# An antibody Fv against a bacterial DUF2188 protein

Let's start with the surface that the binder covered: several strands, the loops beside them and the start of a helix, with exposed prolines, glycines and positively charged side chains. It belonged to a bacterial DUF2188 domain-containing protein.

Here was the target: MKRDQHVMPHPKGGYQVKAAGATRATKRFATQKEAIAEGRRIAKNQKTELVIHNKEGQIREKDSYGHDPFPPRG

And here was the starting antibody Fv: VH: QVQLVQSGAEVKKPGASVKVSCKASGYTFTNHNINWVRQATGQGLEWMGWMYPGDDMTGYAQKFQGRVTMTRNTSISTAYMELSSLRSEDTAVYYCARMSYDYSRGLIYRMDVWGQGTTVTVSS VL: QSVLTQPPSVSAAPGQKVTISCSGSSSNLGYNGVYWYQQLPGTAPKLLIYSDNLRASGIPDRFSGSKSGTSATLGITGLQTGDEADYYCGTYDDDDGDGFVFGGGTKLTVL

I'll mark binder residues HC or LC, for heavy or light chain, numbered sequentially along each; unmarked residues are the target's. Every structure, and every gain, loss or tie, was computed rather than measured.

## The third loops of HC and LC

The first mutant was HC Y109N. Its status: predicted affinity fell below that of the starting design. The tyrosine had rested against Pro9 and Lys55 and hydrogen-bonded to the His10 backbone. With the smaller asparagine, no reliable pose emerged, so the starting design stayed.

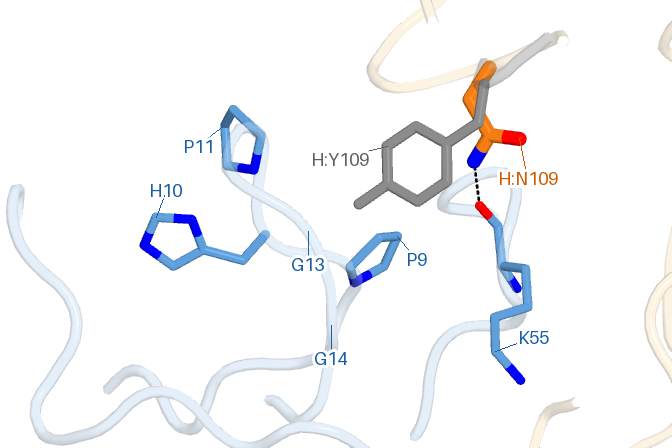
HC Y109N near target Pro9, His10 and Lys55, with the old side chain gray, the new one orange and target residues blue. These views use one predicted model apiece and draw its polar contacts as dashes; the text goes by what most predictions agree on, which may be fewer bonds.

Next came HC Y109N + LC D94T, which I'd call a winner for predicted binding. HC Asn109 now hydrogen-bonded to the Lys55 backbone, while LC Thr94, like the aspartate before it, only grazed the target around Gln32. New hydrogen bonds also appeared at His10 and Glu56. Only the LC swap distinguished this mutant from the first, though its own sparse contacts didn't explain the difference. Both swaps were carried forward.

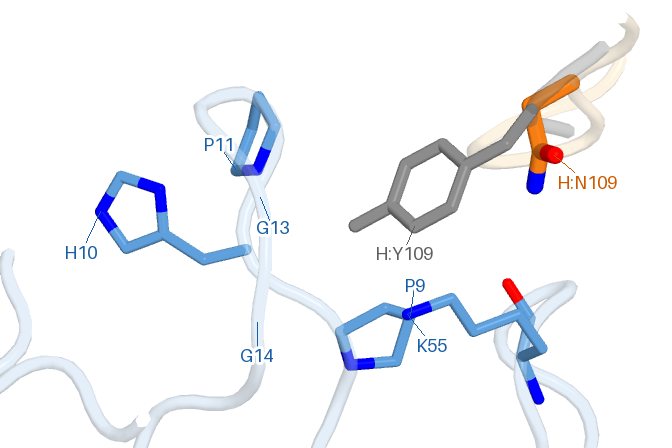
HC Y109N in the double mutant, near target Pro9, His10 and Lys55.

## The LC tyrosines

A quick pass on LC Y31H + LC Y92Q: it seemed to hurt predicted binding badly. LC Tyr31 had hydrogen-bonded to Gln32 and lain against Asn54 and Arg60, holding both through its backbone too. LC Tyr92 had leaned on Lys55. The smaller, polar replacements gave no trustworthy pose, perhaps for want of that aromatic packing, and the pair was dropped.

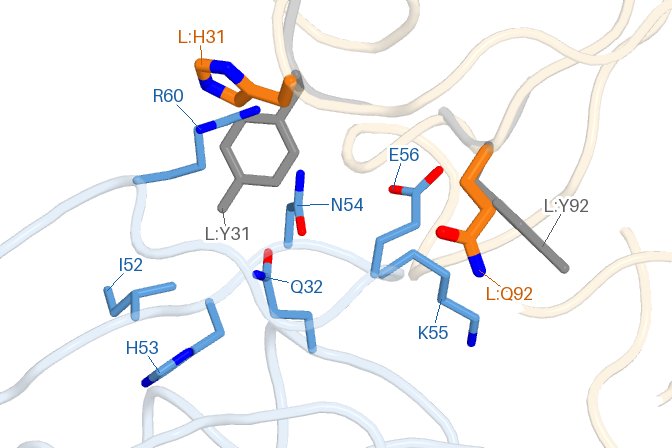
LC Y31H + LC Y92Q laid onto the earlier design's pose, near target Gln32, Asn54, Lys55 and Arg60.

## Around target Lys12

With HC Y52D + HC L107T, modelled binding came out stronger than for the best design so far. HC Tyr52 had simply rested on Lys12, whereas aspartate formed salt bridges to both Lys12 and Arg28. In the third HC loop, threonine kept leucine's contact with Pro9 but lost Glu56. HC Thr30 and HC Asn33 also gained hydrogen bonds to Lys12. Charge pairing was a plausible reason, but this mutant couldn't separate the swaps. Both were kept.

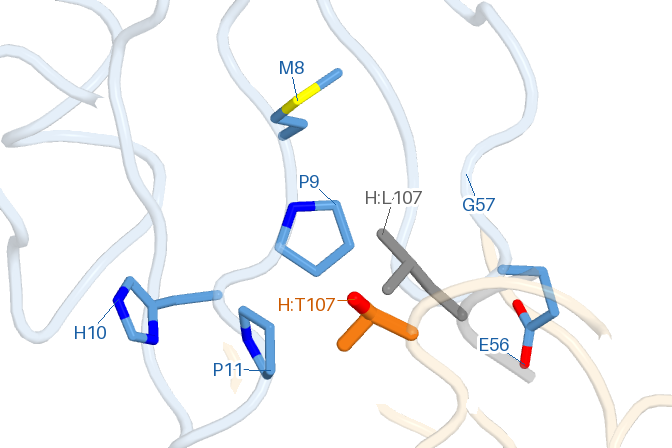
HC L107T near target Pro9, Pro11 and Glu56.

The effect of HC N31P on predicted binding was detrimental. Both residues, in the first HC loop, only brushed Lys12. Some packing appeared elsewhere, but LC Tyr35 lost its hydrogen bond to Glu56. Proline may have constrained the loop unfavorably; the local contacts offered no explanation. Asparagine stayed.

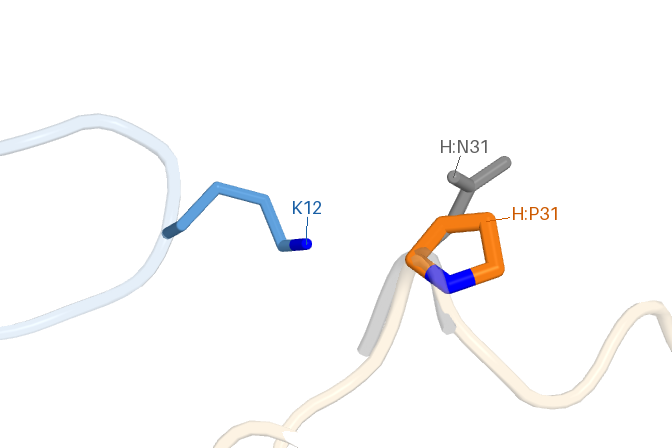
HC N31P beside target Lys12.

## The first LC loop and its surroundings

Now LC Y31D, and its status: computed affinity dropped far below the best design so far. By then the tyrosine had spread across Gln32, Asn54 and Arg60. You might have expected an acid to suit that arginine, yet no dependable pose was found. This single swap, which was discarded, suggested that the broad ring mattered more than a complementary charge.

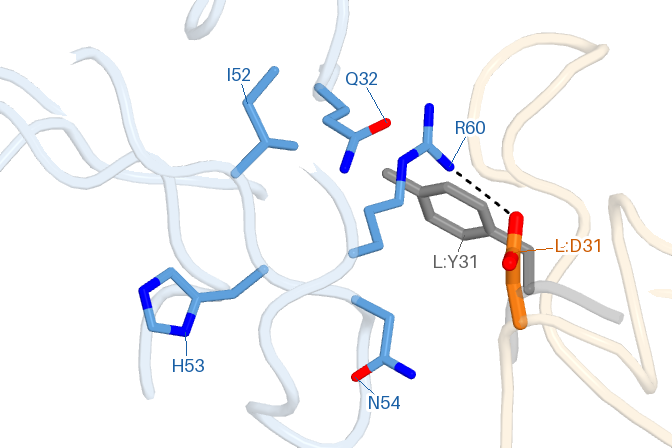
LC Y31D near target Gln32, Asn54 and Arg60.

I'd call HC Y103R + LC N32T a heavy loser for predicted binding. HC Tyr103 had touched Pro11, and LC Asn32 had lain against Lys55 and hydrogen-bonded to its backbone. The mutant couldn't be placed with confidence and was set aside. Arginine may have suited this basic surface poorly, or threonine may have lacked asparagine's reach.

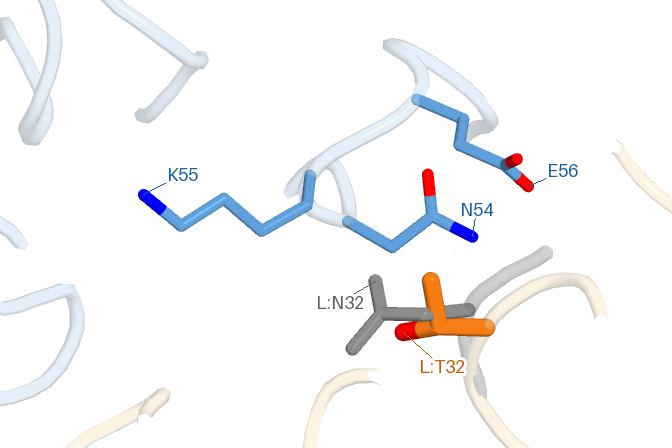
LC N32T near target Asn54, Lys55 and Glu56.

A quick look at HC Y101F + LC Y31H: it appeared to damage modelled binding severely. HC Tyr101 had contacted Pro11 and Lys12, with a hydrogen bond to the Pro11 backbone. Phenylalanine removed its hydroxyl, while histidine shrank the LC ring beside Asn54 and Arg60. The pose was uncertain, and neither swap survived. Every mutant replacing LC Tyr31 had fared badly, so I couldn't pin this on phenylalanine.

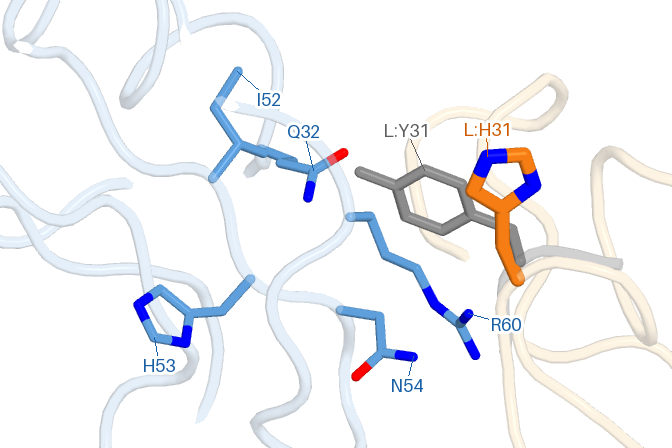
LC Y31H near target Gln32, Asn54 and Arg60.

With HC T58F + LC Y92D, predicted binding came out far weaker than for the best design so far. HC Thr58 had scarcely reached Ala30, and LC Tyr92 had supported Lys55. No convincing pose remained, and the pair was dropped. Perhaps the lysine's long hydrocarbon stem preferred a ring to an acid, although the bulky phenylalanine could also have been responsible.

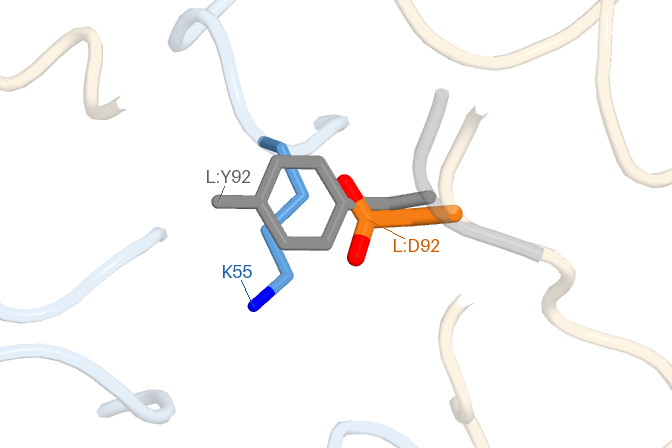
LC Y92D beside target Lys55.

## The target stretch from Pro9 to Gly13

The effect of HC Y101W on computed binding was favorable. The tyrosine's hydrogen bond to Pro11 and its contact with Lys12 disappeared, but tryptophan lay across Pro9, His10 and Pro11. Prolines sit well against aromatic faces, so the wider ring probably repaid the lost bond. This swap was carried forward.

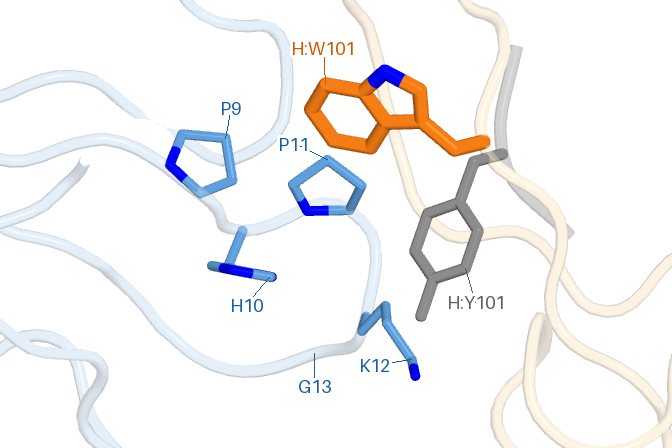
HC Y101W near target Pro9, His10, Pro11 and Lys12.

As for the status of HC N33S, predicted affinity improved over the best design so far. Serine preserved asparagine's hydrogen bond to the Lys12 backbone and also nestled against that residue. HC Met99 gained contact with Lys12, and HC Met57 with Phe29 and Ala30. The shorter side chain may have let the surfaces settle closer, and it was kept.

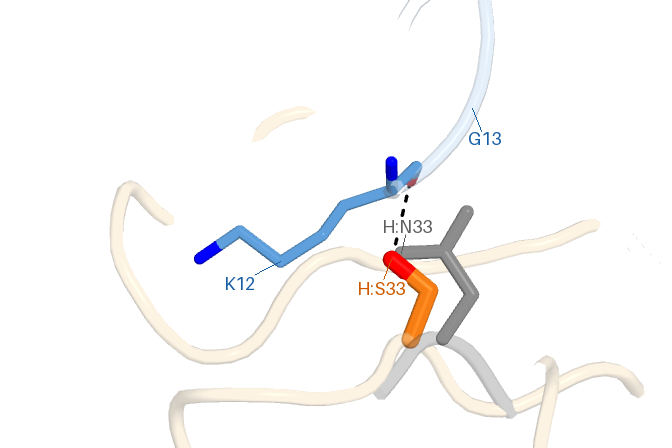
HC N33S near target Lys12 and Gly13.

## From target Arg28 to the helix

I'd call HC M57E + LC D98H a loser for expected binding, by a wide margin. Methionine had stretched along Arg28, Phe29 and Ala30; glutamate, despite its charge, hardly met Arg28. LC Asp98 had contacted Tyr15 and Gln32 and hydrogen-bonded to the latter's backbone, while histidine found no lasting partner. Either loss could have mattered, and neither swap was kept.

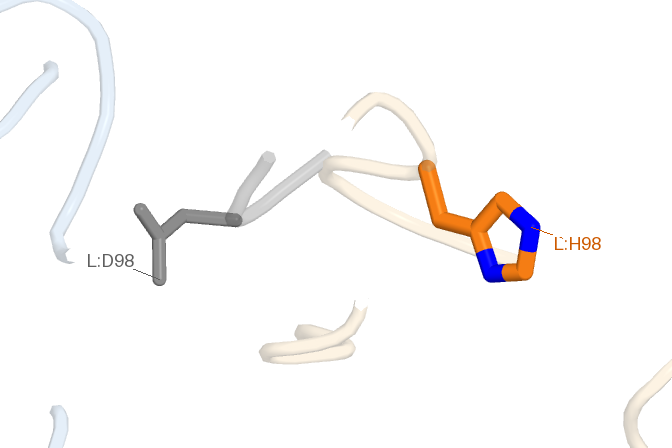
LC D98H, with the old binder laid onto the new pose and no target residue close enough to draw.

## The HC loops facing target Lys12 and Lys55

A quick pass on HC T30D: it seemed neutral for predicted binding. This position hydrogen-bonded to Lys12 through its backbone, which aspartate did too, without adding a salt bridge. That probably explained the tolerance, despite contacts lost elsewhere at Ala30 and His10. Threonine stayed.

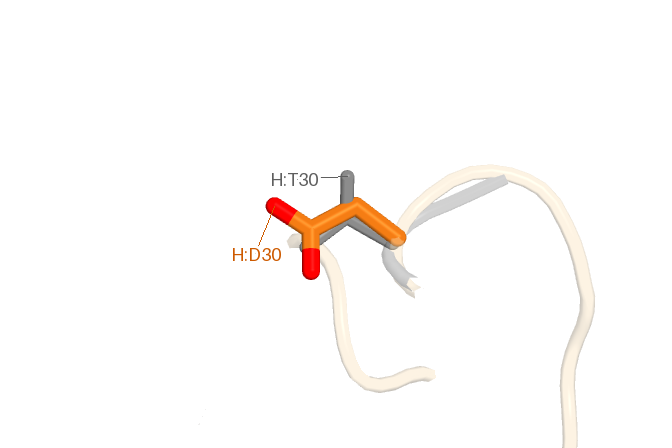
HC T30D, with no target residue close enough to draw.

With HC D52Y, modelled binding came out weaker than for the best design so far. The restored tyrosine still touched Lys12, but the salt bridges to Lys12 and Arg28 vanished, as did neighboring contacts with Lys12. This reversal isolated one half of an earlier pair and supported the idea that charge helped here. Aspartate remained.

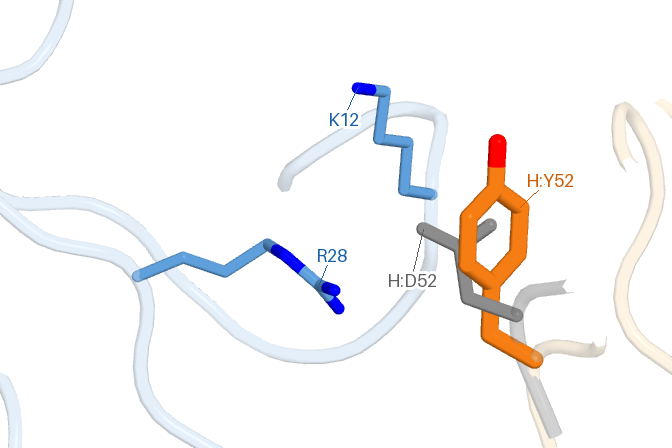
HC D52Y near target Lys12 and Arg28.

The effect of HC N31Y + HC I108K on predicted binding was about neutral. Tyrosine, like asparagine, merely skimmed Lys12. Where isoleucine had made only glancing contact, HC Lys108 pressed against Glu56 and formed a backbone-to-backbone hydrogen bond with Lys55. LC Ser51 also bonded to Glu56, but HC Trp101 lost Pro9, possibly offsetting the gains. The pair wasn't adopted.

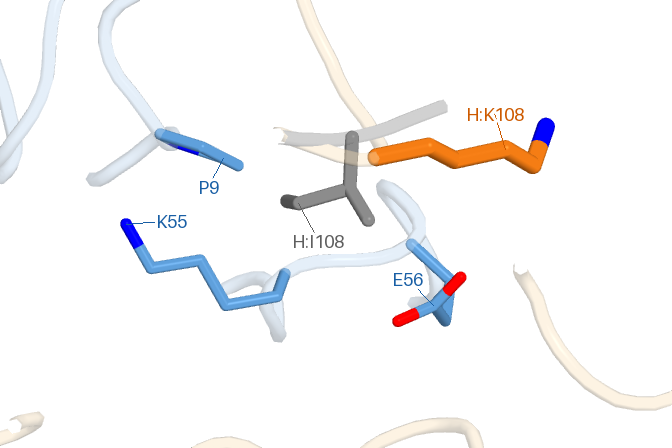
HC I108K near target Pro9, Lys55 and Glu56.

## The whole interface

The overall best design carried HC N33S + Y52D + Y101W + L107T + Y109N together with LC D94T. It was predicted to bind far better than the start, with a confidently modelled interface.

Here was its sequence: VH: QVQLVQSGAEVKKPGASVKVSCKASGYTFTNHSINWVRQATGQGLEWMGWMDPGDDMTGYAQKFQGRVTMTRNTSISTAYMELSSLRSEDTAVYYCARMSWDYSRGTINRMDVWGQGTTVTVSS VL: QSVLTQPPSVSAAPGQKVTISCSGSSSNLGYNGVYWYQQLPGTAPKLLIYSDNLRASGIPDRFSGSKSGTSATLGITGLQTGDEADYYCGTYDTDDGDGFVFGGGTKLTVL

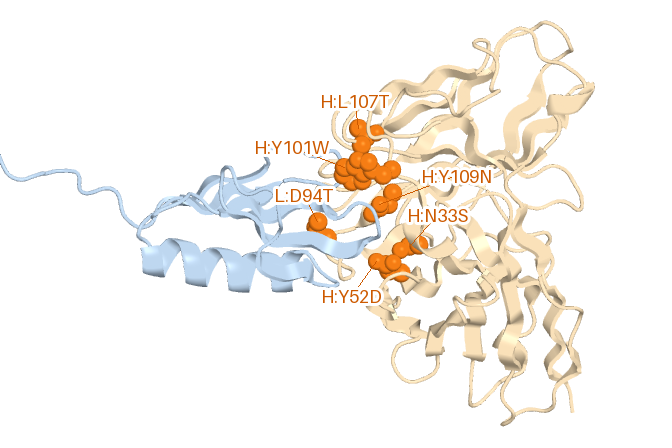
The final complex, with the target pale blue, the binder pale orange and side chains that differ from the start as orange spheres.

So what did this target want? On HC, the predictions favored an acid at 52 to pair with Lys12 and Arg28, a broad aromatic at 101 over the prolines, and a small hydrogen-bonding residue at 33. The favored design also had HC Asp55 paired with Arg28, HC Trp50 over Gly13 and Gly14, and flexible, hydrophobic HC Met57 along Arg28 to Ala30. HC Asn109, which ended up bonded to the His10 backbone, was favored only alongside LC Thr94.

On LC, the predictions favored keeping tyrosine at 31. Less certainly, since they changed only in pairs, the same went for LC Asn32 and LC Tyr92 against Lys55, and LC Asp98 by Gln32. They argued against proline at HC 31, and against trading a well-packed side chain for an acid merely because a positive charge lay nearby. Where that trade was favored, at HC 52, the model actually showed salt bridges forming.